Substitutions in a nanobody against a Rhodobacterales response regulator receiver protein

The starting design was a 115-residue nanobody modelled against a response regulator receiver protein from Rhodobacterales, with its CDR3 loop lying along a target strand. All structures and binding outcomes here were computed, and none was measured.

Target sequence: MTQPAGDILVLEDDITLGQLLCNMIRMYRLGDPYLSLSEVDACQMLRERDFKLCFLGLRLRSGVCKRAVAEADARMVPTLLMVDSEGLEELVPPPRRGLVLQMPAREEVIRAAAVTLLEQNAAD

Starting design: QVQLVESGGGLVQAGGSLRLSCAASGFTLSGGRNAWYRQAPGKEREWVAAISKGNDSTKYADSVKGRFTISRDNAKNTVYLQMNSLKPEDTAVYYCYVLLVIAYWGQGTQVTVSA

Co-folded model of the target and the binder:
Amino acid sequence: MTQPAGDILVLEDDITLGQLLCNMIRMYRLGDPYLSLSEVDACQMLRERDFKLCFLGLRLRSGVCKRAVAEADARMVPTLLMVDSEGLEELVPPPRRGLVLQMPAREEVIRAAAVTLLEQNAAD
Amino acid sequence: QVQLVESGGGLVQAGGSLRLSCAASGFTLSGGRNAWYRQAPGKEREWVAAISKGNDSTKYADSVKGRFTISRDNAKNTVYLQMNSLKPEDTAVYYCYVLLVIAYWGQGTQVTVSA
């Protein structure tokens, strides 16, 4: 059985963090990363591509990404929801296939969460 | 091993009260943000109340404000939800939630409020 190429979306407007996450994804061969710096771009990518996982920054400088969370969840994309200490996750329904991760976090913790989501959802 | 176990759910008449408990093992609750969520049949899981890492700050959904109180007993490593003036609309499975580095969920406890 051949598994499809695995695209992974990263929504994060901190370019340094976004690129570090993409480098982690490549380094550990988790999949092919796509970086979005805005909610609008992330929603468009979710509509145009099949992602096996997404990393969603909940709060960007432009606001809380309610639509990106809803778009990923509607498409059943496993979601690692990245929140800060302000705890705005109450503004969105929890992803049905997801984990909530408080940032900042060590790379090994982020990777472990991503692997957990990939493994829990591989049958899909 | 991280574990959250809810208890205290059950059947209660409208206007009544229940206290839910969420006992934690494998980690210390005060190190994270604690919350209660609920899920009614056919609806998405929704946030109800939260308490910050200290006991200084609590937040509530508008639908429960003034009726529900979240609290934490650090000595017992337990978070509570005191639910007063219960309404049929409060019928749901209630889930304990803690955010440390990652979020953990309990299995849920059923609350049923009859008219």

Numbering runs sequentially along each chain, without an antibody scheme. In CDR3, Val101 and Ala103 formed backbone hydrogen bonds with target Gln102 and Val100 respectively, while binder Leu99 rested against both. Nearby, binder Arg33 and Tyr97 engaged target Glu89, and binder Trp47 and Lys59 met Glu90 in the same target helix. Framework residues Tyr37, Glu44, Arg45 and Trp105 gathered around the target loop carrying Pro93 and Pro94.

Each mutant was made from the best design so far and compared with it. Substituted residues always belong to the binder.

Threonine in place of Leu99 was predicted to impair binding severely. Leucine had lain against target Val100 and Gln102, and the mutant could not be placed reliably. A shorter, more polar side chain probably covered this strand poorly.

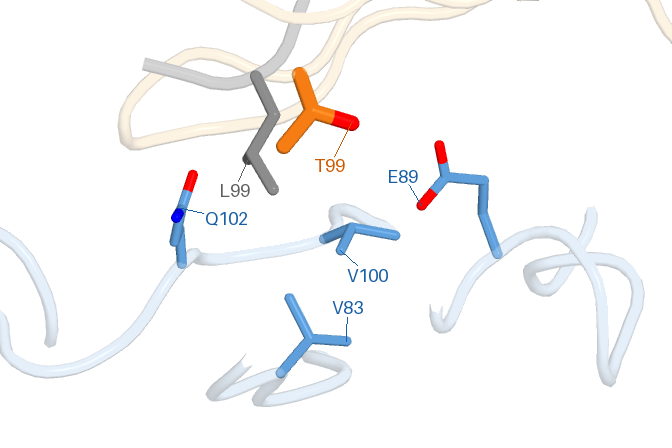
Threonine (orange) in place of Leu99 (gray), with target Val83, Glu89, Val100 and Gln102 in blue. Here and below, any dashes link polar atoms that lie close in one sampled model; the text follows the consensus of the predictions, so the two can differ.

Isoleucine in place of Leu100, with aspartate in place of Val101, gave a predicted gain. Position 100 still only grazed target Gln102, and position 101 kept its backbone bond to that residue. The new contacts arose elsewhere: binder Arg33 lay against target Glu86, binder Lys53 made a backbone hydrogen bond to it, and binder Trp47 hydrogen-bonded to target Glu90. The pair may have shifted how the nanobody sat, though neither substitution could be credited alone. Both were carried forward.

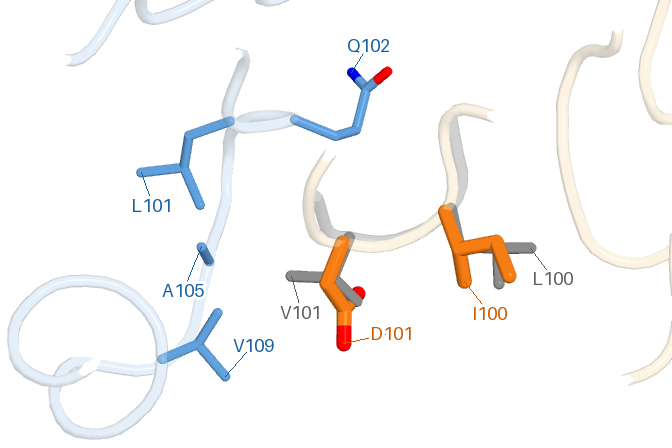
Isoleucine and aspartate in place of Leu100 and Val101, near target Leu101, Gln102 and Val109.

With phenylalanine in place of Arg33 and valine in place of Ile102, predicted binding was sharply reduced. In the best design so far, Arg33 of CDR1 lay on target Glu86 and Gly87 and formed salt bridges with Glu86 and Glu90, while binder Ile102 touched target Leu101. No dependable complex emerged. Losing a positive charge among glutamates was a plausible cause, although valine may have contributed.

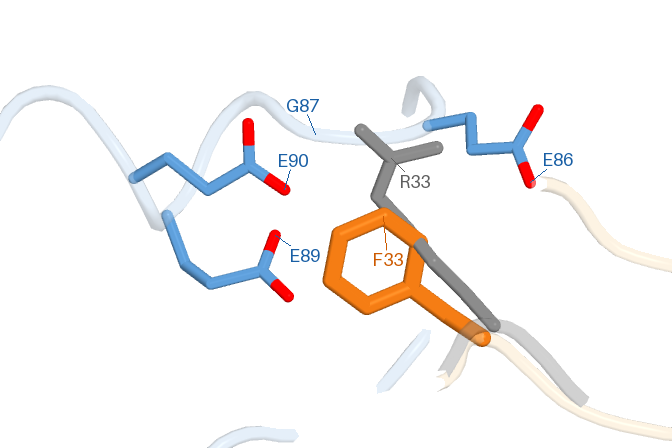
Phenylalanine in place of Arg33, overlaid on the earlier pose beside target Glu86, Gly87, Glu89 and Glu90.

Proline in place of Ser52 and tryptophan in place of Tyr97 produced a large predicted loss. Serine had brushed target Glu86, whereas proline made no lasting contact. Tyrosine had pressed against target Glu89 and hydrogen-bonded to it, but the bulkier tryptophan, which has no hydroxyl, met target Leu88 instead. Binder Trp47 and Ala50 came against Glu89, while Arg33 lost its packing on target Glu86 and Gly87. Either substitution could have driven this rearrangement.

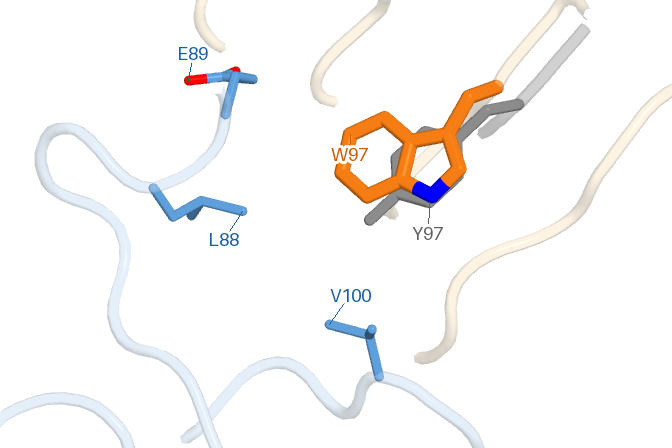
Tryptophan in place of Tyr97, with target Leu88, Glu89 and Val100.

Methionine in place of Leu99, together with tyrosine in place of Ala103, was expected to reduce affinity greatly. Both original residues had touched target Val100, and the mutant found no convincing position. Because alanine sat where the two backbones paired, an aromatic ring there may have been too large, but this mutant could not separate the two effects.

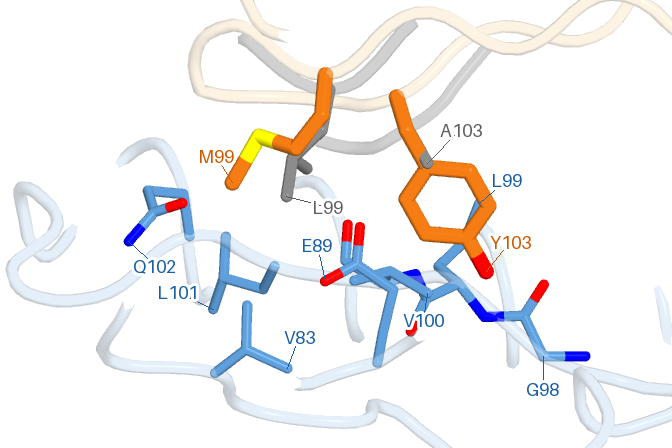
Methionine and tyrosine in place of Leu99 and Ala103, overlaid on the earlier pose along target Gly98 to Gln102.

Proline in place of Leu99 and tyrosine in place of Ile100 were predicted to impair binding heavily. Proline lay on target Val100 with a backbone hydrogen bond, and tyrosine reached both Val100 and Glu89 of the target, hydrogen-bonding to the latter. However, binder Lys53 lost its bond to target Glu86, and binder Ala103 no longer nestled against Val100. Proline's rigid backbone may have reshaped CDR3, so that new contacts came at the expense of established ones.

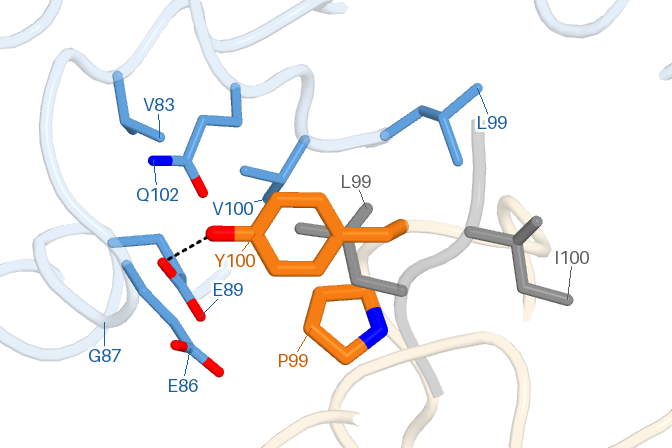
Proline and tyrosine in place of Leu99 and Ile100, with the old binder overlaid on the new pose near target Glu89, Val100 and Gln102.

Serine in place of Arg33 brought a steep predicted loss on its own. The complex could no longer be modelled with confidence. Short and uncharged, serine could not reproduce the salt bridges to target Glu86 and Glu90, which suggested that arginine anchored the nanobody to this acidic patch.

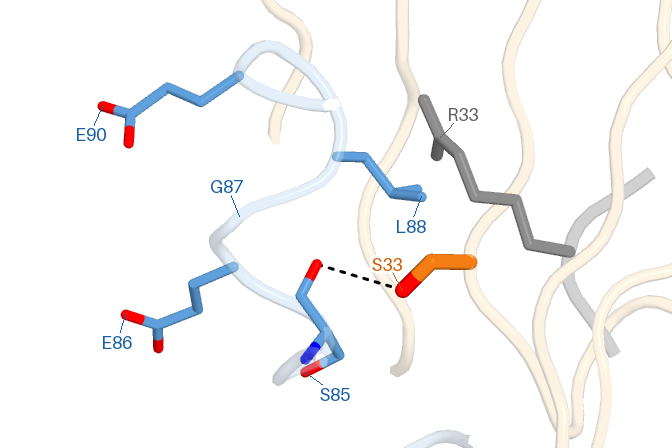
Serine in place of Arg33, near target Ser85, Glu86, Gly87 and Glu90.

For asparagine in place of Arg33 combined with tyrosine in place of Ile100, predicted binding was greatly reduced. The mutant's placement was uncertain. Asparagine can form hydrogen bonds but lacks the charge and reach that arginine had offered the target glutamates. Tyrosine, replacing a residue that only skimmed target Gln102, may have added to the cost.

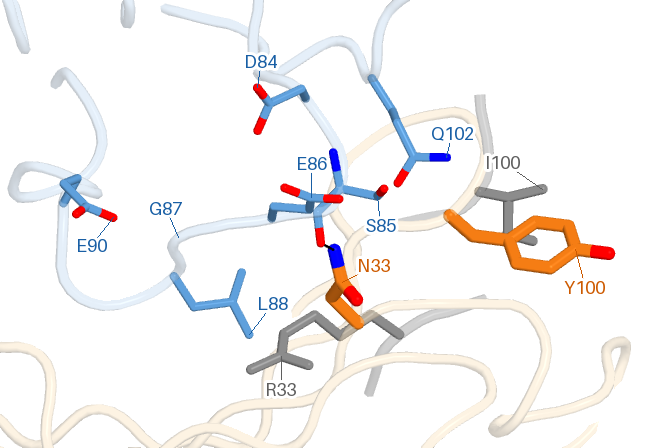
Asparagine and tyrosine in place of Arg33 and Ile100, with target Glu86, Gly87, Glu90 and Gln102.

A mutant with aspartate in place of Leu99 and leucine in place of Ile100 was expected to reduce affinity substantially. It yielded no trustworthy arrangement. Leucine at position 100 had been compatible with the starting complex, so suspicion fell on aspartate, which would bring a negative charge against hydrophobic target Val100.

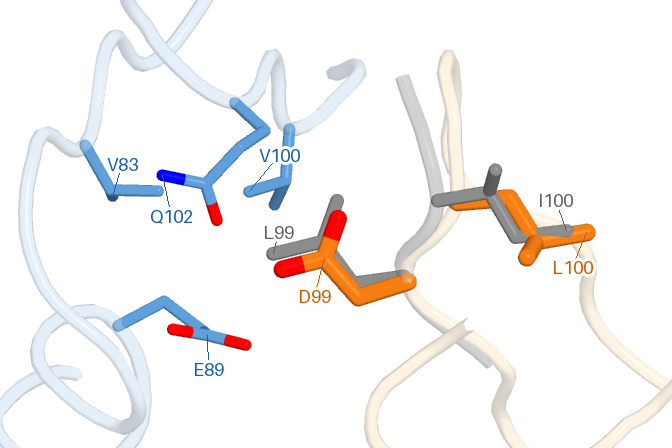
Aspartate and leucine in place of Leu99 and Ile100, overlaid on the earlier pose by target Val83, Glu89, Val100 and Gln102.

Aspartate in place of Asn55 and valine in place of Asp101 left predicted binding essentially unchanged. Position 55 in CDR2 had no persistent target contact in either form. Valine preserved the bond to target Gln102, as a bond between backbones needs no particular side chain. Neither substitution was kept.

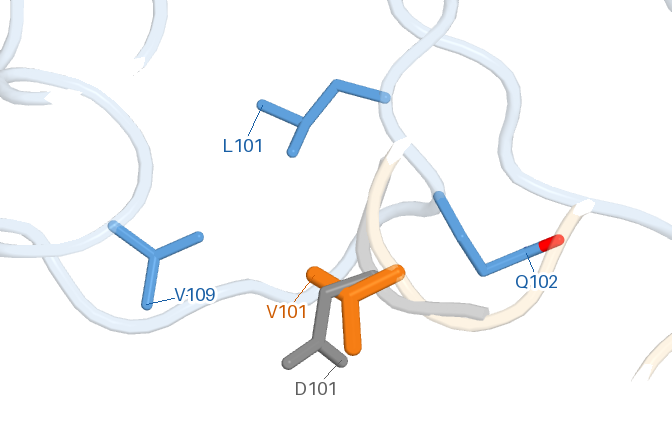
Valine in place of Asp101, beside target Leu101, Gln102 and Val109.

Glycine in place of Arg33 was predicted to impair binding drastically. No side chain remained to lie along target Glu86 and Gly87 or reach Glu90, and the nanobody had no well-defined position. This agreed with the serine mutant in pointing to a need for arginine's length and charge.

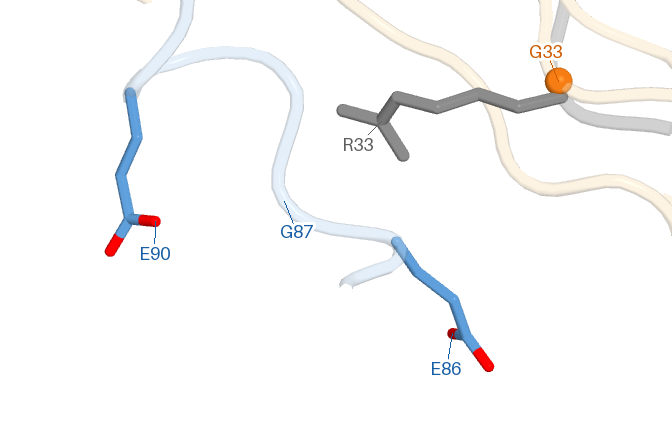
Glycine in place of Arg33, with target Glu86, Gly87 and Glu90.

Valine in place of Leu29 was expected to enhance affinity. Neither residue made sustained contact with the target, so the contacts did not explain the result. An effect on the shape of CDR1, which also carries Arg33, was one possibility. Val29 joined the best design so far.

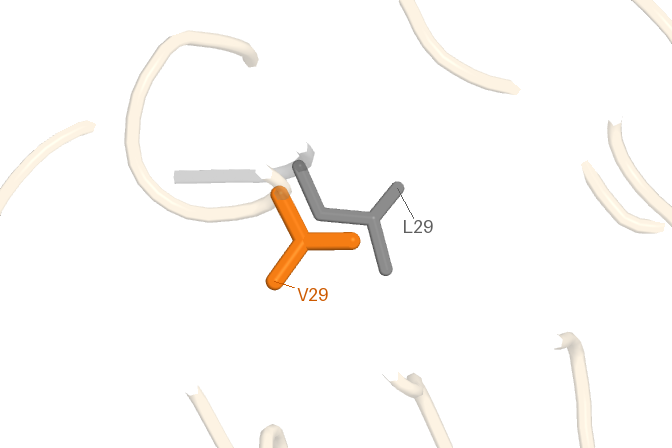
Valine in place of Leu29, with no target residue close enough to be drawn.

With threonine in place of Asp101, predicted binding was reduced. The backbone bond to target Gln102 survived, but binder Arg33 and Lys53 both let go of target Glu86, and the arginine paired with target Glu89 instead. That shift may account for the loss. Since similarly shaped valine had been tolerated in an earlier pair, no simple rule of charge or branching followed. Asp101 stayed.

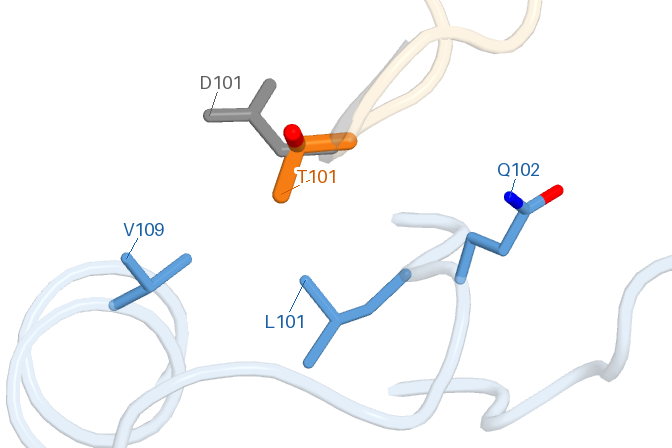
Threonine in place of Asp101, near target Leu101, Gln102 and Val109.

Serine in place of Ala103 was predicted to improve binding. It retained alanine's packing and backbone pairing with target Val100 and added a hydrogen bond to that residue's backbone. A small hydroxyl apparently suited the close approach of the two chains, outweighing the lost contact between binder Ile102 and target Leu101. Ser103 was carried forward.

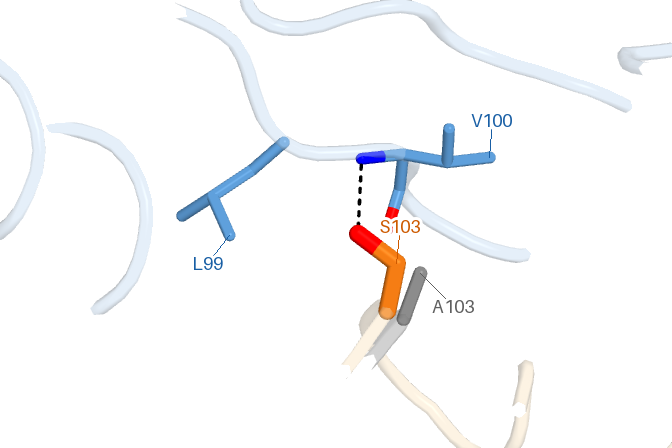
Serine in place of Ala103, beside target Leu99 and Val100.

Glycine in place of Ser30 made no appreciable difference to predicted binding. This CDR1 position had no regular partner on the target before or after, and serine was retained.

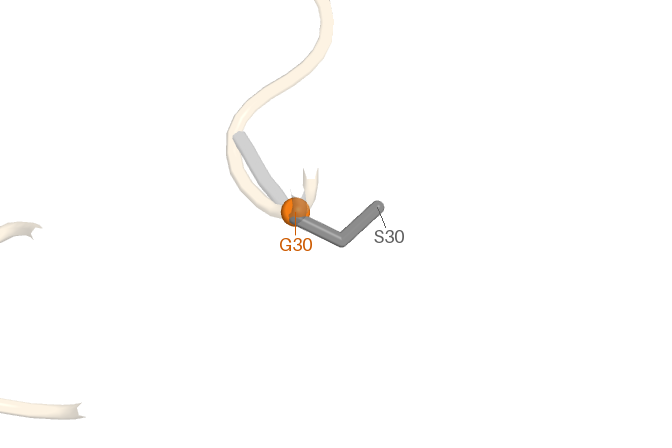
Glycine in place of Ser30, with no target residue near enough to show.

After threonine was put in place of Ser52, predicted binding was about the same. A glancing touch on target Glu86 became fuller packing, presumably through the added methyl group, and binder Trp47 gained a hydrogen bond to target Glu90. These additions brought no clear benefit, and the substitution was not adopted.

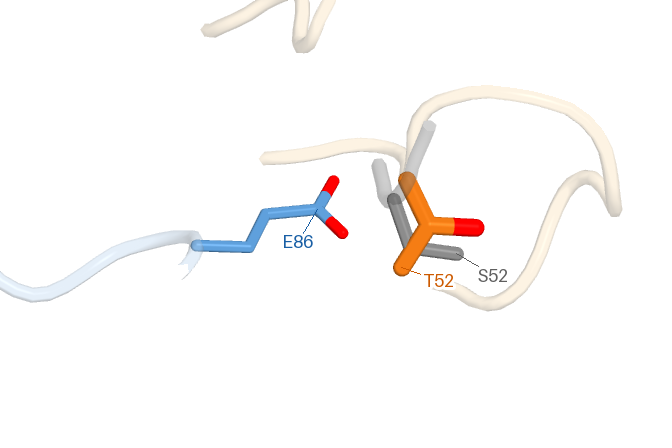
Threonine in place of Ser52, next to target Glu86.

Methionine in place of Leu99, this time alone, left predicted binding roughly level. It covered target Val100 and Gln102 as leucine had and also reached target Leu101, consistent with a preference for a long hydrophobic side chain. This implicated tyrosine at position 103 in the earlier paired loss, although the surrounding design had since changed. Leucine remained.

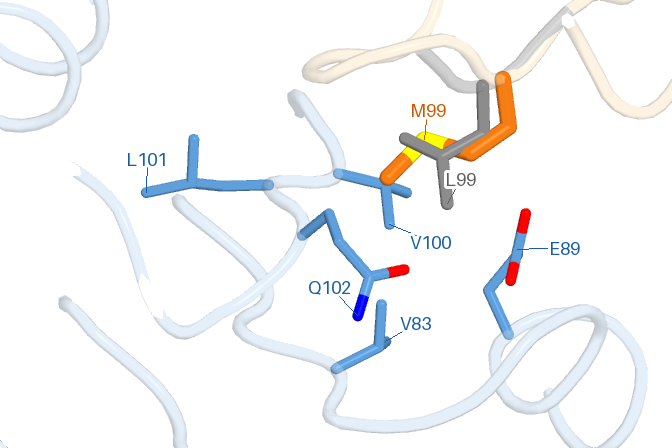
Methionine in place of Leu99, with target Val100, Leu101 and Gln102.

The best design overall carried valine in place of Leu29, isoleucine in place of Leu100, aspartate in place of Val101 and serine in place of Ala103. Its predicted binding was greatly improved over the start, and its interface was modelled with confidence.

Final design: QVQLVESGGGLVQAGGSLRLSCAASGFTVSGGRNAWYRQAPGKEREWVAAISKGNDSTKYADSVKGRFTISRDNAKNTVYLQMNSLKPEDTAVYYCYVLIDISYWGQGTQVTVSA

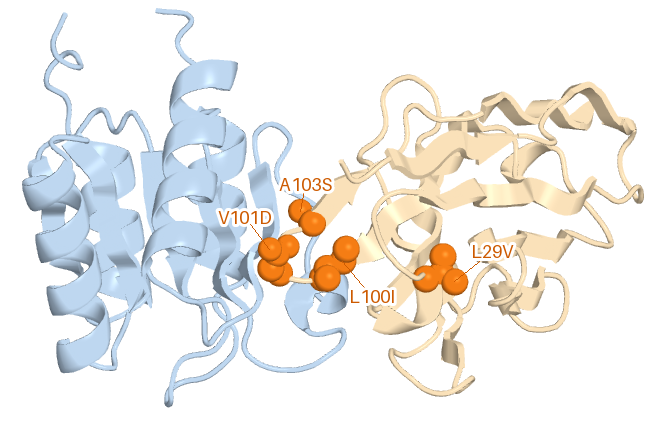
The final complex, with the target pale blue, the binder pale orange and side chains that differ from the start as orange spheres.

Against this target, the predictions favored a CDR3 that paired its backbone with the strand from target Val100 to Gln102. That meant leucine or methionine at binder position 99 and a small residue at 103, preferably serine with its extra hydrogen bond. Binder Asp101, which also lay against target Val109 in the final model, was preferred to threonine, though not clearly to valine. Away from the interface, valine was favored at binder position 29.

At the acidic patch of target Glu86, Glu89 and Glu90, the clearest preference was for the long, positive Arg33 of the binder. The favored designs also retained Tyr97, Trp47, Lys59 and the framework contacts around target Pro94, none of which was tested alone. The predictions argued against removing arginine from binder position 33 or putting a short polar residue at 99. Less certainly, because the substitutions came in pairs, they disfavored proline at 52 or 99, tryptophan at 97, and tyrosine at 100 or 103.